The target is an Imm33-like domain-containing protein.

Target sequence: MRLFGVRILLAQRRMCRRFGVASLRPRPGTMIGVALGRPADMEPLNAVRHPPVGQSNGWYVWRGGQIPQDDDDFFSPMHIEHARRRFPELLPYLTLPPGFGVILAPGYEDVWRDEALLAP

Starting binder: RAAFLFFVRYIRRVALMYLKTGLPLPRDERRYYERVYRNLRRNHGDDPEARRAIAAIEAVFRKFPR

Predicted structure:
């Protein structure tokens, strides 16, 4: 068993405990949405979780301070297993239930709940 | 209504991130945010919740250098 994997599980449990919410692990083989047309080192890194639908586990991830809104800057599906490798800084947050948002930058963390994320 | 409220609250949070980290607010993002709240004021200016949300964003952006 990898020591790094145990630390991630504990961090995920601590994050959900911080907000008094149940942990909701993304199901294996499900997808997140990622805005891939942006520089990989652009700050901030953003993630929000909507309710799961079909093969989507509800996570949507983008770089920069603009939410993707047009056809050329659209969310593309990515397997959750690949997303864990691509965005390791998100691992502590990935079990937060729908309704949560995360903004990360060097030395900066903002985690919040917004009921608008739960709307269909 | 729910979607625009999330969008407005998100913009405020990102602006606060720039202020706290000292990362420069990119000029294209600043212009984009300004277009967004002009459109919200034009299209939702009669909604008291939208007015409060826009005022909160503008208060944060007043703290950035011009």
């Amino acid at each position: 068993m990898r020591l790094f994997g145990v630390r991630i599980l504990l961090a995920q449990r601590r994050m959900c405990r911080r907000f008094g919410v149940a942990s909701l692990r993304p199901r294996p083989g499900t997808m997140i949405g990622v805005a891939l047309g942006r520089p990989a080192d652009m700050e901030p890194l953003n993630a929000v979780r909507h309710p799961p639908v079909g093969q989507s586990n509800g996570w949507y991830v983008w770089r920069g301070g603009q939410i993707p809104q047009d056809d050329d800057d659209f969310f593309s599906p990515m397997h959750i297993e690949h997303a864990r490798r691509r965005f390791p800084e998100l691992l502590p947050y990935l079990t937060l239930p729908p309704g949560f948002g995360v903004i990360l930058a060097p030395g900066y963390e903002d985690v919040w709940r917004d009921e608008a994320l739960l709307a269909p | 209504r729910a979607a625009f409220l999330f969008f407005v609250r998100y913009i405020r949070r990102v602006a606060l991130m720039y202020l706290k980290t000292g990362l420069p607010l990119p000029r294209d993002e600043r212009r984009y945010y300004e277009r967004v709240y002009r459109n919200l004021r034009r299209n939702h200016g009669d909604d008291p919740e939208a007015r409060r949300a826009i005022a909160a964003i503008e208060a944060v952006f007043r703290k950035f250098p011009r």

All structures and outcomes described here were computed, and none was measured in an experiment.

The first design combined V14T and M17Y in the binder's first helix. V14 had only grazed the target, while M17 lay against target P44, I103, A105 and Y108. Following these substitutions, the predicted complex was less stable. T14 met target G65, but Y17 lost target I103, perhaps because a rigid ring fits there less well than flexible methionine. The starting binder remained the working design.

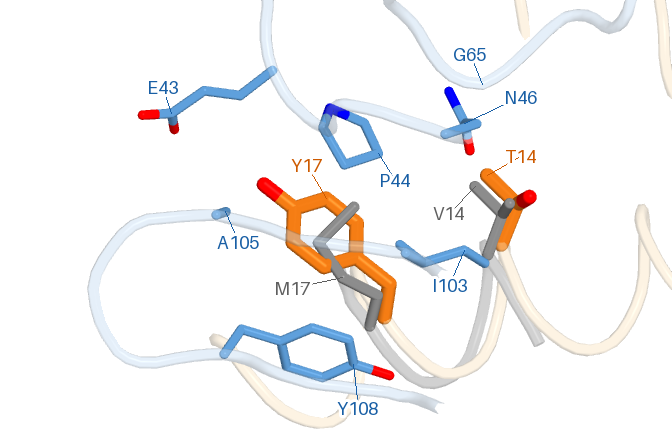
M17Y and V14T near target P44, G65, I103 and Y108, with old side chains gray, new ones orange and target residues blue. Dashes in these pictures mark polar contacts in a single prediction; the text goes by what most predictions agree on, which may be fewer bonds.

Next came F7V, E29Q and R66Q. Binder F7 had touched target I67 and Q69, E29 in helix 2 had met target G65 and Q66, and the binder's terminal R66 had no lasting partner. In the model, the set likely left complex formation unaffected, and it was not kept. V7 retained target I67, and Q29 preserved the hydrogen bond to the target G65 backbone, suggesting that this bond needs no charge.

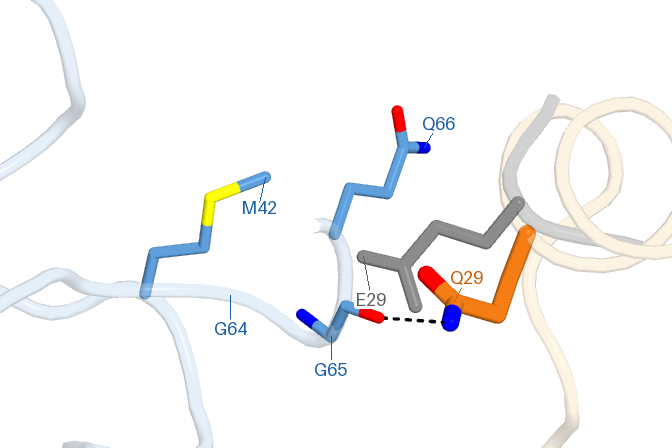
E29Q beside target G65 and Q66.

V14R and D28P changed two lightly engaged positions, with binder D28 just brushing target Q66. The model returned greatly impaired binding. R14 reached target P44 and I103 and bonded to the target G64 backbone, while binder Y10 lost its own bond there. The bulky arginine may have competed with Y10, though proline could also have disturbed helix 2.

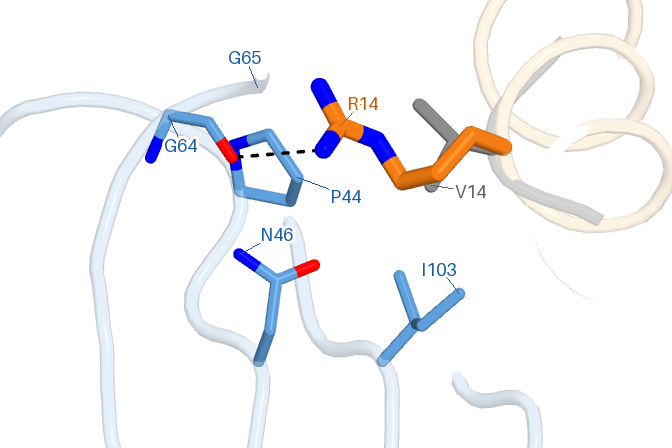
V14R among target P44, G64 and I103.

The next design carried F6E and L23Y. Binder F6 had nestled among target V48, I67, W112, D114 and L117, and the binder's loop residue L23 touched target E43. This binder was predicted to underperform the working design by far. Y23 bonded to the target P106 backbone, but E6 kept only target L117. A carboxylate probably suits this largely hydrophobic patch poorly, especially beside an aspartate.

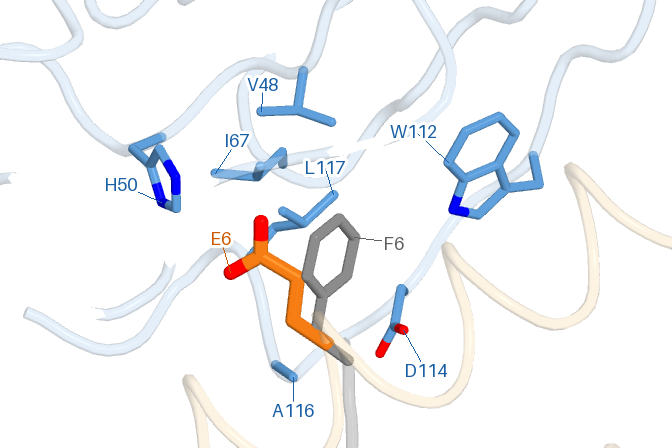
F6E with target V48, I67, W112, D114 and L117.

F7Y and D28E altered the binder residues facing target I67 and Q69, and target Q66, respectively. In this variant, predicted recognition of the target was intact, and the working design stayed unchanged. Y7 kept both partners, and E28 made no stable contact. Position 7 seemed tolerant, having accepted both valine and tyrosine.

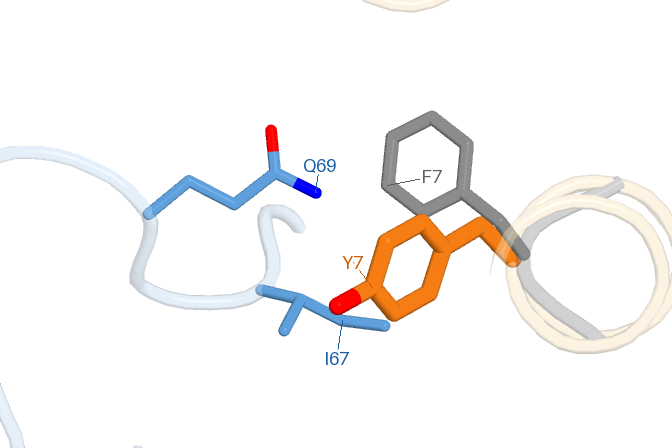
F7Y beside target I67 and Q69.

M17Q and Y32M replaced the methionine lying near target P44 and Y108 and a helix 2 tyrosine that touched target Q66 and hydrogen-bonded to target Q69. The computed call was that binding was sharply down. The binder could not be placed reliably, so contacts cannot explain the result. Added polarity at 17 or loss of the ring at 32 might have contributed.

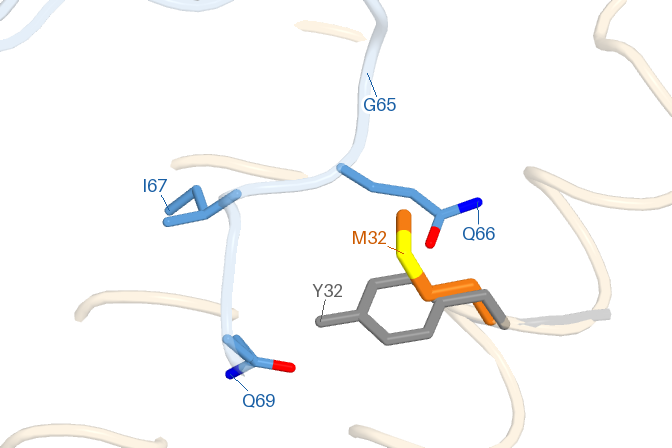
Y32M laid onto the earlier design's pose, near target Q66, I67 and Q69.

F6Y, Y10K and R13Y ran along one face of helix 1. Beside the F6 patch, binder Y10 had hydrogen-bonded to target N46, W62 and the G64 backbone, while binder R13 formed a salt bridge with target D110 and leaned on target W112. Following these substitutions, the modelled complex was far less stable. No trustworthy arrangement emerged. Lysine plausibly could not reproduce the tyrosine's combination of ring packing and hydrogen bonds, but any of the changes could have mattered.

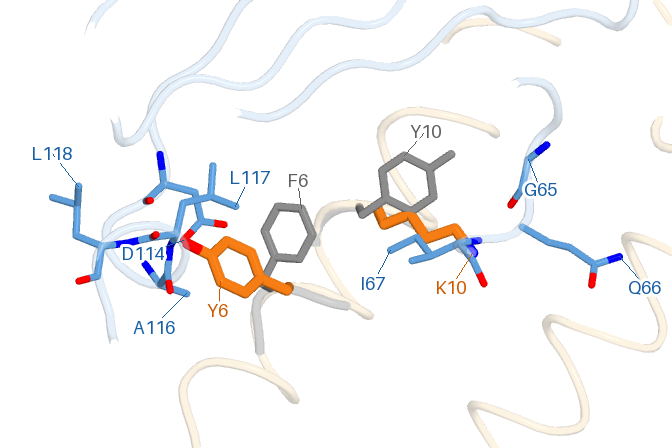
Y10K and F6Y laid onto the earlier design's pose, near target G65, I67, D114 and L117.

R13V and D28E again changed the partner of target D110 and W112, along with the residue skimming target Q66. By prediction, the pair likely disfavored complex formation, and strongly. The binder's placement was again uncertain. Since D28E had been tolerated alongside F7Y, losing the arginine and its salt bridge was the likelier cause.

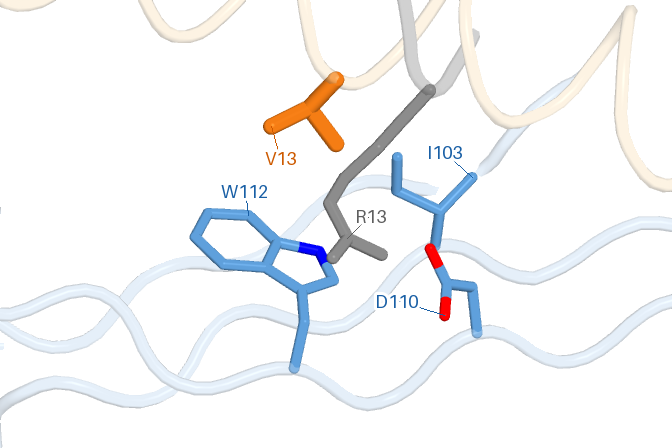
R13V with target I103, D110 and W112.

R27A in helix 2 and I57L in helix 3 changed residues with no persistent target contact. The model returned improved binding, and this became the working design. Neither new residue engaged the target. Elsewhere, binder D28 bonded to target Q66 and binder Y32 to the target I67 backbone, while binder A2 and F6 lost some packing. That Y32 bond had also appeared in poorer designs, so the contacts offer no clear explanation, and an effect on the binder's own fold is possible.

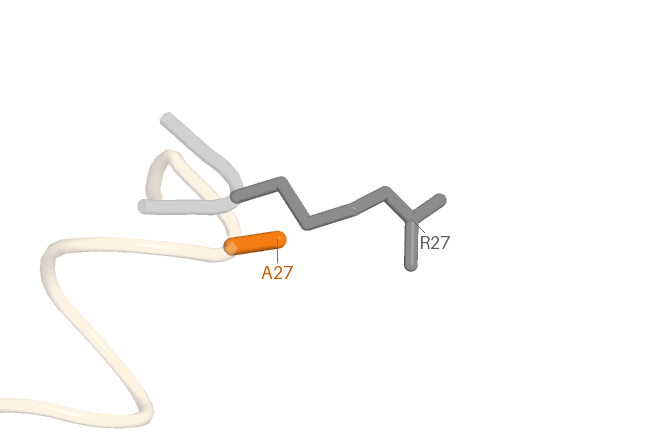
R27A, with no target residue close enough to draw.

L16F, L23I and Y32H followed. Binder L16 had grazed target Y108, L23 touched target E43, and Y32 lay against target Q66 and I67. The binder bearing them underperformed the working design in the prediction. F16 and I23 behaved much like their predecessors, but H32 lost both the packing and the backbone bond with target I67, perhaps because histidine has a shorter reach.

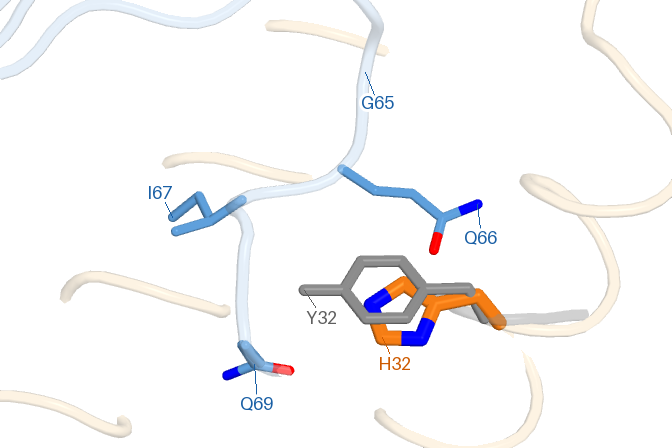
Y32H near target Q66 and I67.

F6Y and R9W replaced the ring then resting on target V48 and L117 and the arginine paired with target D114. In this variant, predicted recognition was much poorer. Y6 touched target I67, A116 and L117 but left V48, and W9 found no steady partner. The missing salt bridge was a plausible cost, as was adding a hydroxyl to a greasy patch.

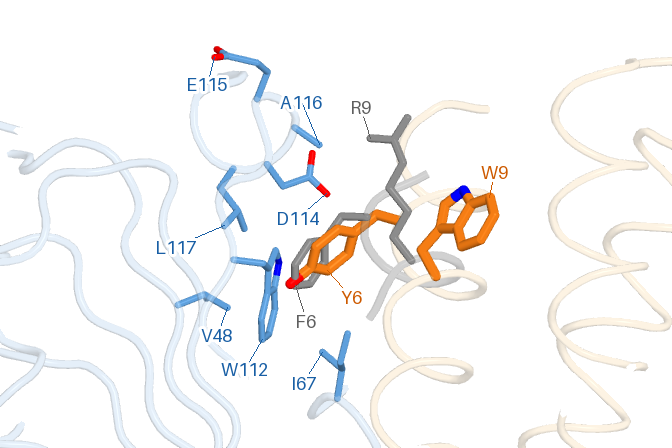
F6Y and R9W near target V48, D114 and L117.

E29Q and Y33L changed helix 2 residues that both hydrogen-bonded to the target G65 backbone. The computed call was flat binding, and neither was carried forward. Q29 kept its bond while L33 lost touch with the target, which suggested that the tyrosine's bond was dispensable.

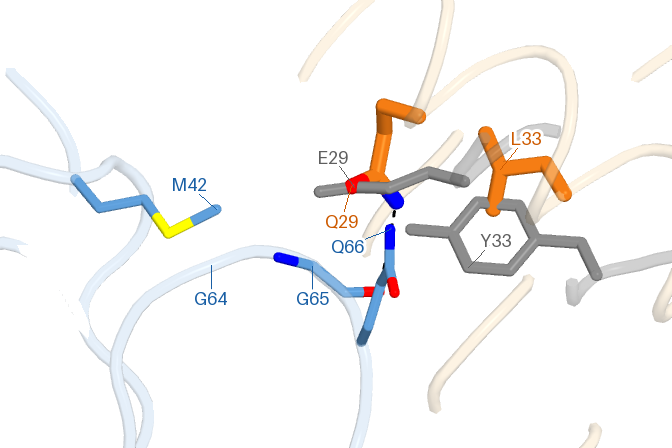
E29Q and Y33L near target G65 and Q66.

A2Y and M17L altered an alanine that skimmed target A116 and A119 and the methionine spanning target P44, I103, A105 and Y108. Following these substitutions, the predicted complex was less stable. Y2 settled against both target alanines, but L17 lost target I103 and A105. Branched leucine may lack the reach of methionine.

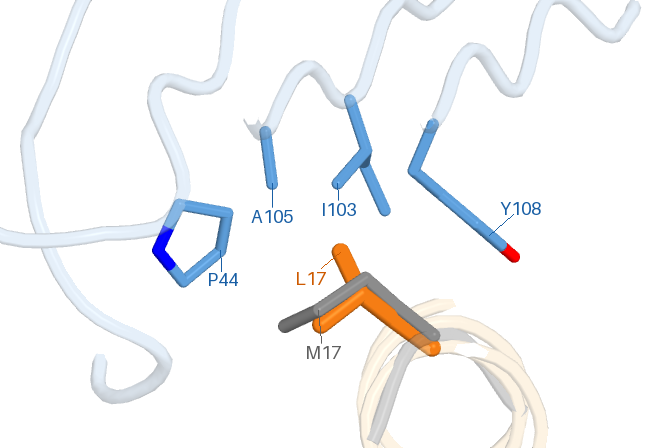
M17L among target P44, I103, A105 and Y108.

M17I and K20R changed that same methionine and a lysine resting on target Y108. In the model, they likely disfavored complex formation by a wide margin. R20 retained target Y108, while I17 lost target A105. Isoleucine branches close to the backbone and may have fitted poorly, although the arginine could have shared the blame.

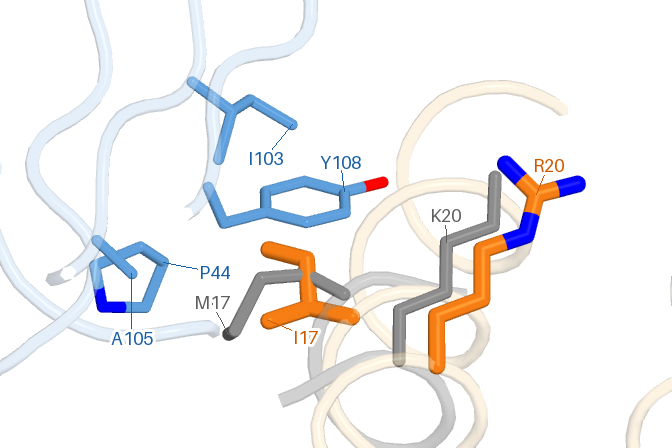
M17I and K20R near target P44, I103, A105 and Y108.

E29Q, Y33F and N39D changed the helix 2 residues bonded to target G65, plus an asparagine with no regular target partner. The binder bearing them was predicted to outperform the working design and replaced it. Q29 kept the backbone bond, and neither F33 nor D39 held a target contact. Binder A2 and V14 gained packing, but they had also done so in the neutral E29Q and Y33L design. The benefit may therefore have come from F33 or D39, through internal packing or overall charge.

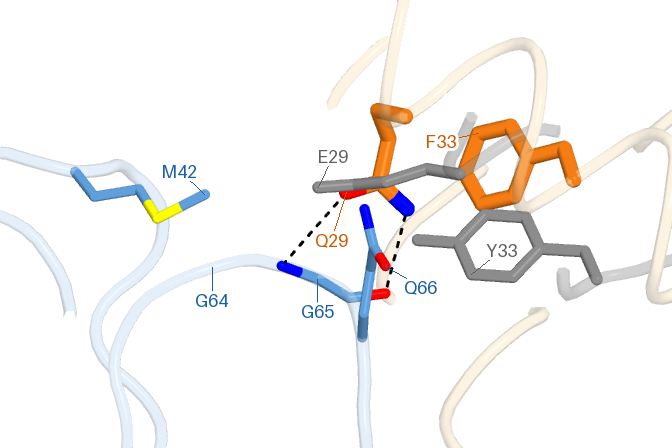
E29Q and Y33F near target G65 and Q66.

L16I and G22D changed a leucine at the fringe of target Y108 and a loop glycine with no sustained target contact. The binder bearing them outperformed the working design in the prediction, and both were kept. I16 still only brushed target Y108, D22 engaged nothing on the target, and binder Y10 regained contact with target G65. These small shifts did not clearly explain the gain.

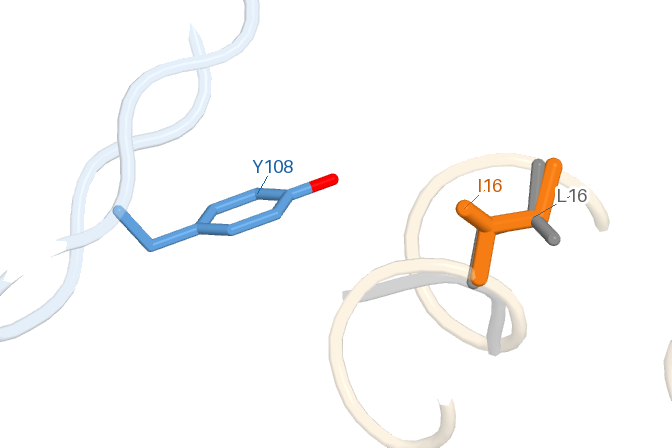
L16I beside target Y108.

The best design overall thus carried L16I, G22D, R27A, E29Q, Y33F, N39D and I57L. Its predicted binding was far better than that of the starting binder, and its interface was modelled with confidence.

Final binder: RAAFLFFVRYIRRVAIMYLKTDLPLPADQRRYFERVYRDLRRNHGDDPEARRAIAALEAVFRKFPR

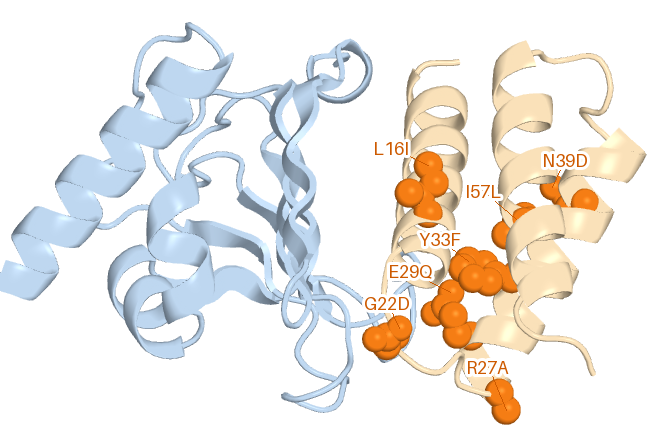
The whole final complex, with the target pale blue, the binder pale orange and side chains that differ from the start as orange spheres.

For this target, the predictions favor preserving the contact face of binder helix 1. That means a hydrophobic ring at 6 against target V48, I67 and L117, and a tyrosine at 10 bonding to target N46, W62 and the G64 backbone. It also means arginines at 9 and 13 for target D114 and D110, and a flexible methionine at 17 beside target P44 and Y108. Every design that altered these positions fared worse, although none was changed alone. In helix 2, the predictions favor tyrosine at 32 for the target I67 backbone and accept glutamate or glutamine at 29 for target G65, while binder positions 7 and 33 allow some variety.

The predictions argue against an acid at 6, a bulky charged residue at 14, branched, aromatic or polar replacements at 17, and giving up either salt bridge. The favored designs left this core in place and combined substitutions mostly at the edge of the interface or away from it.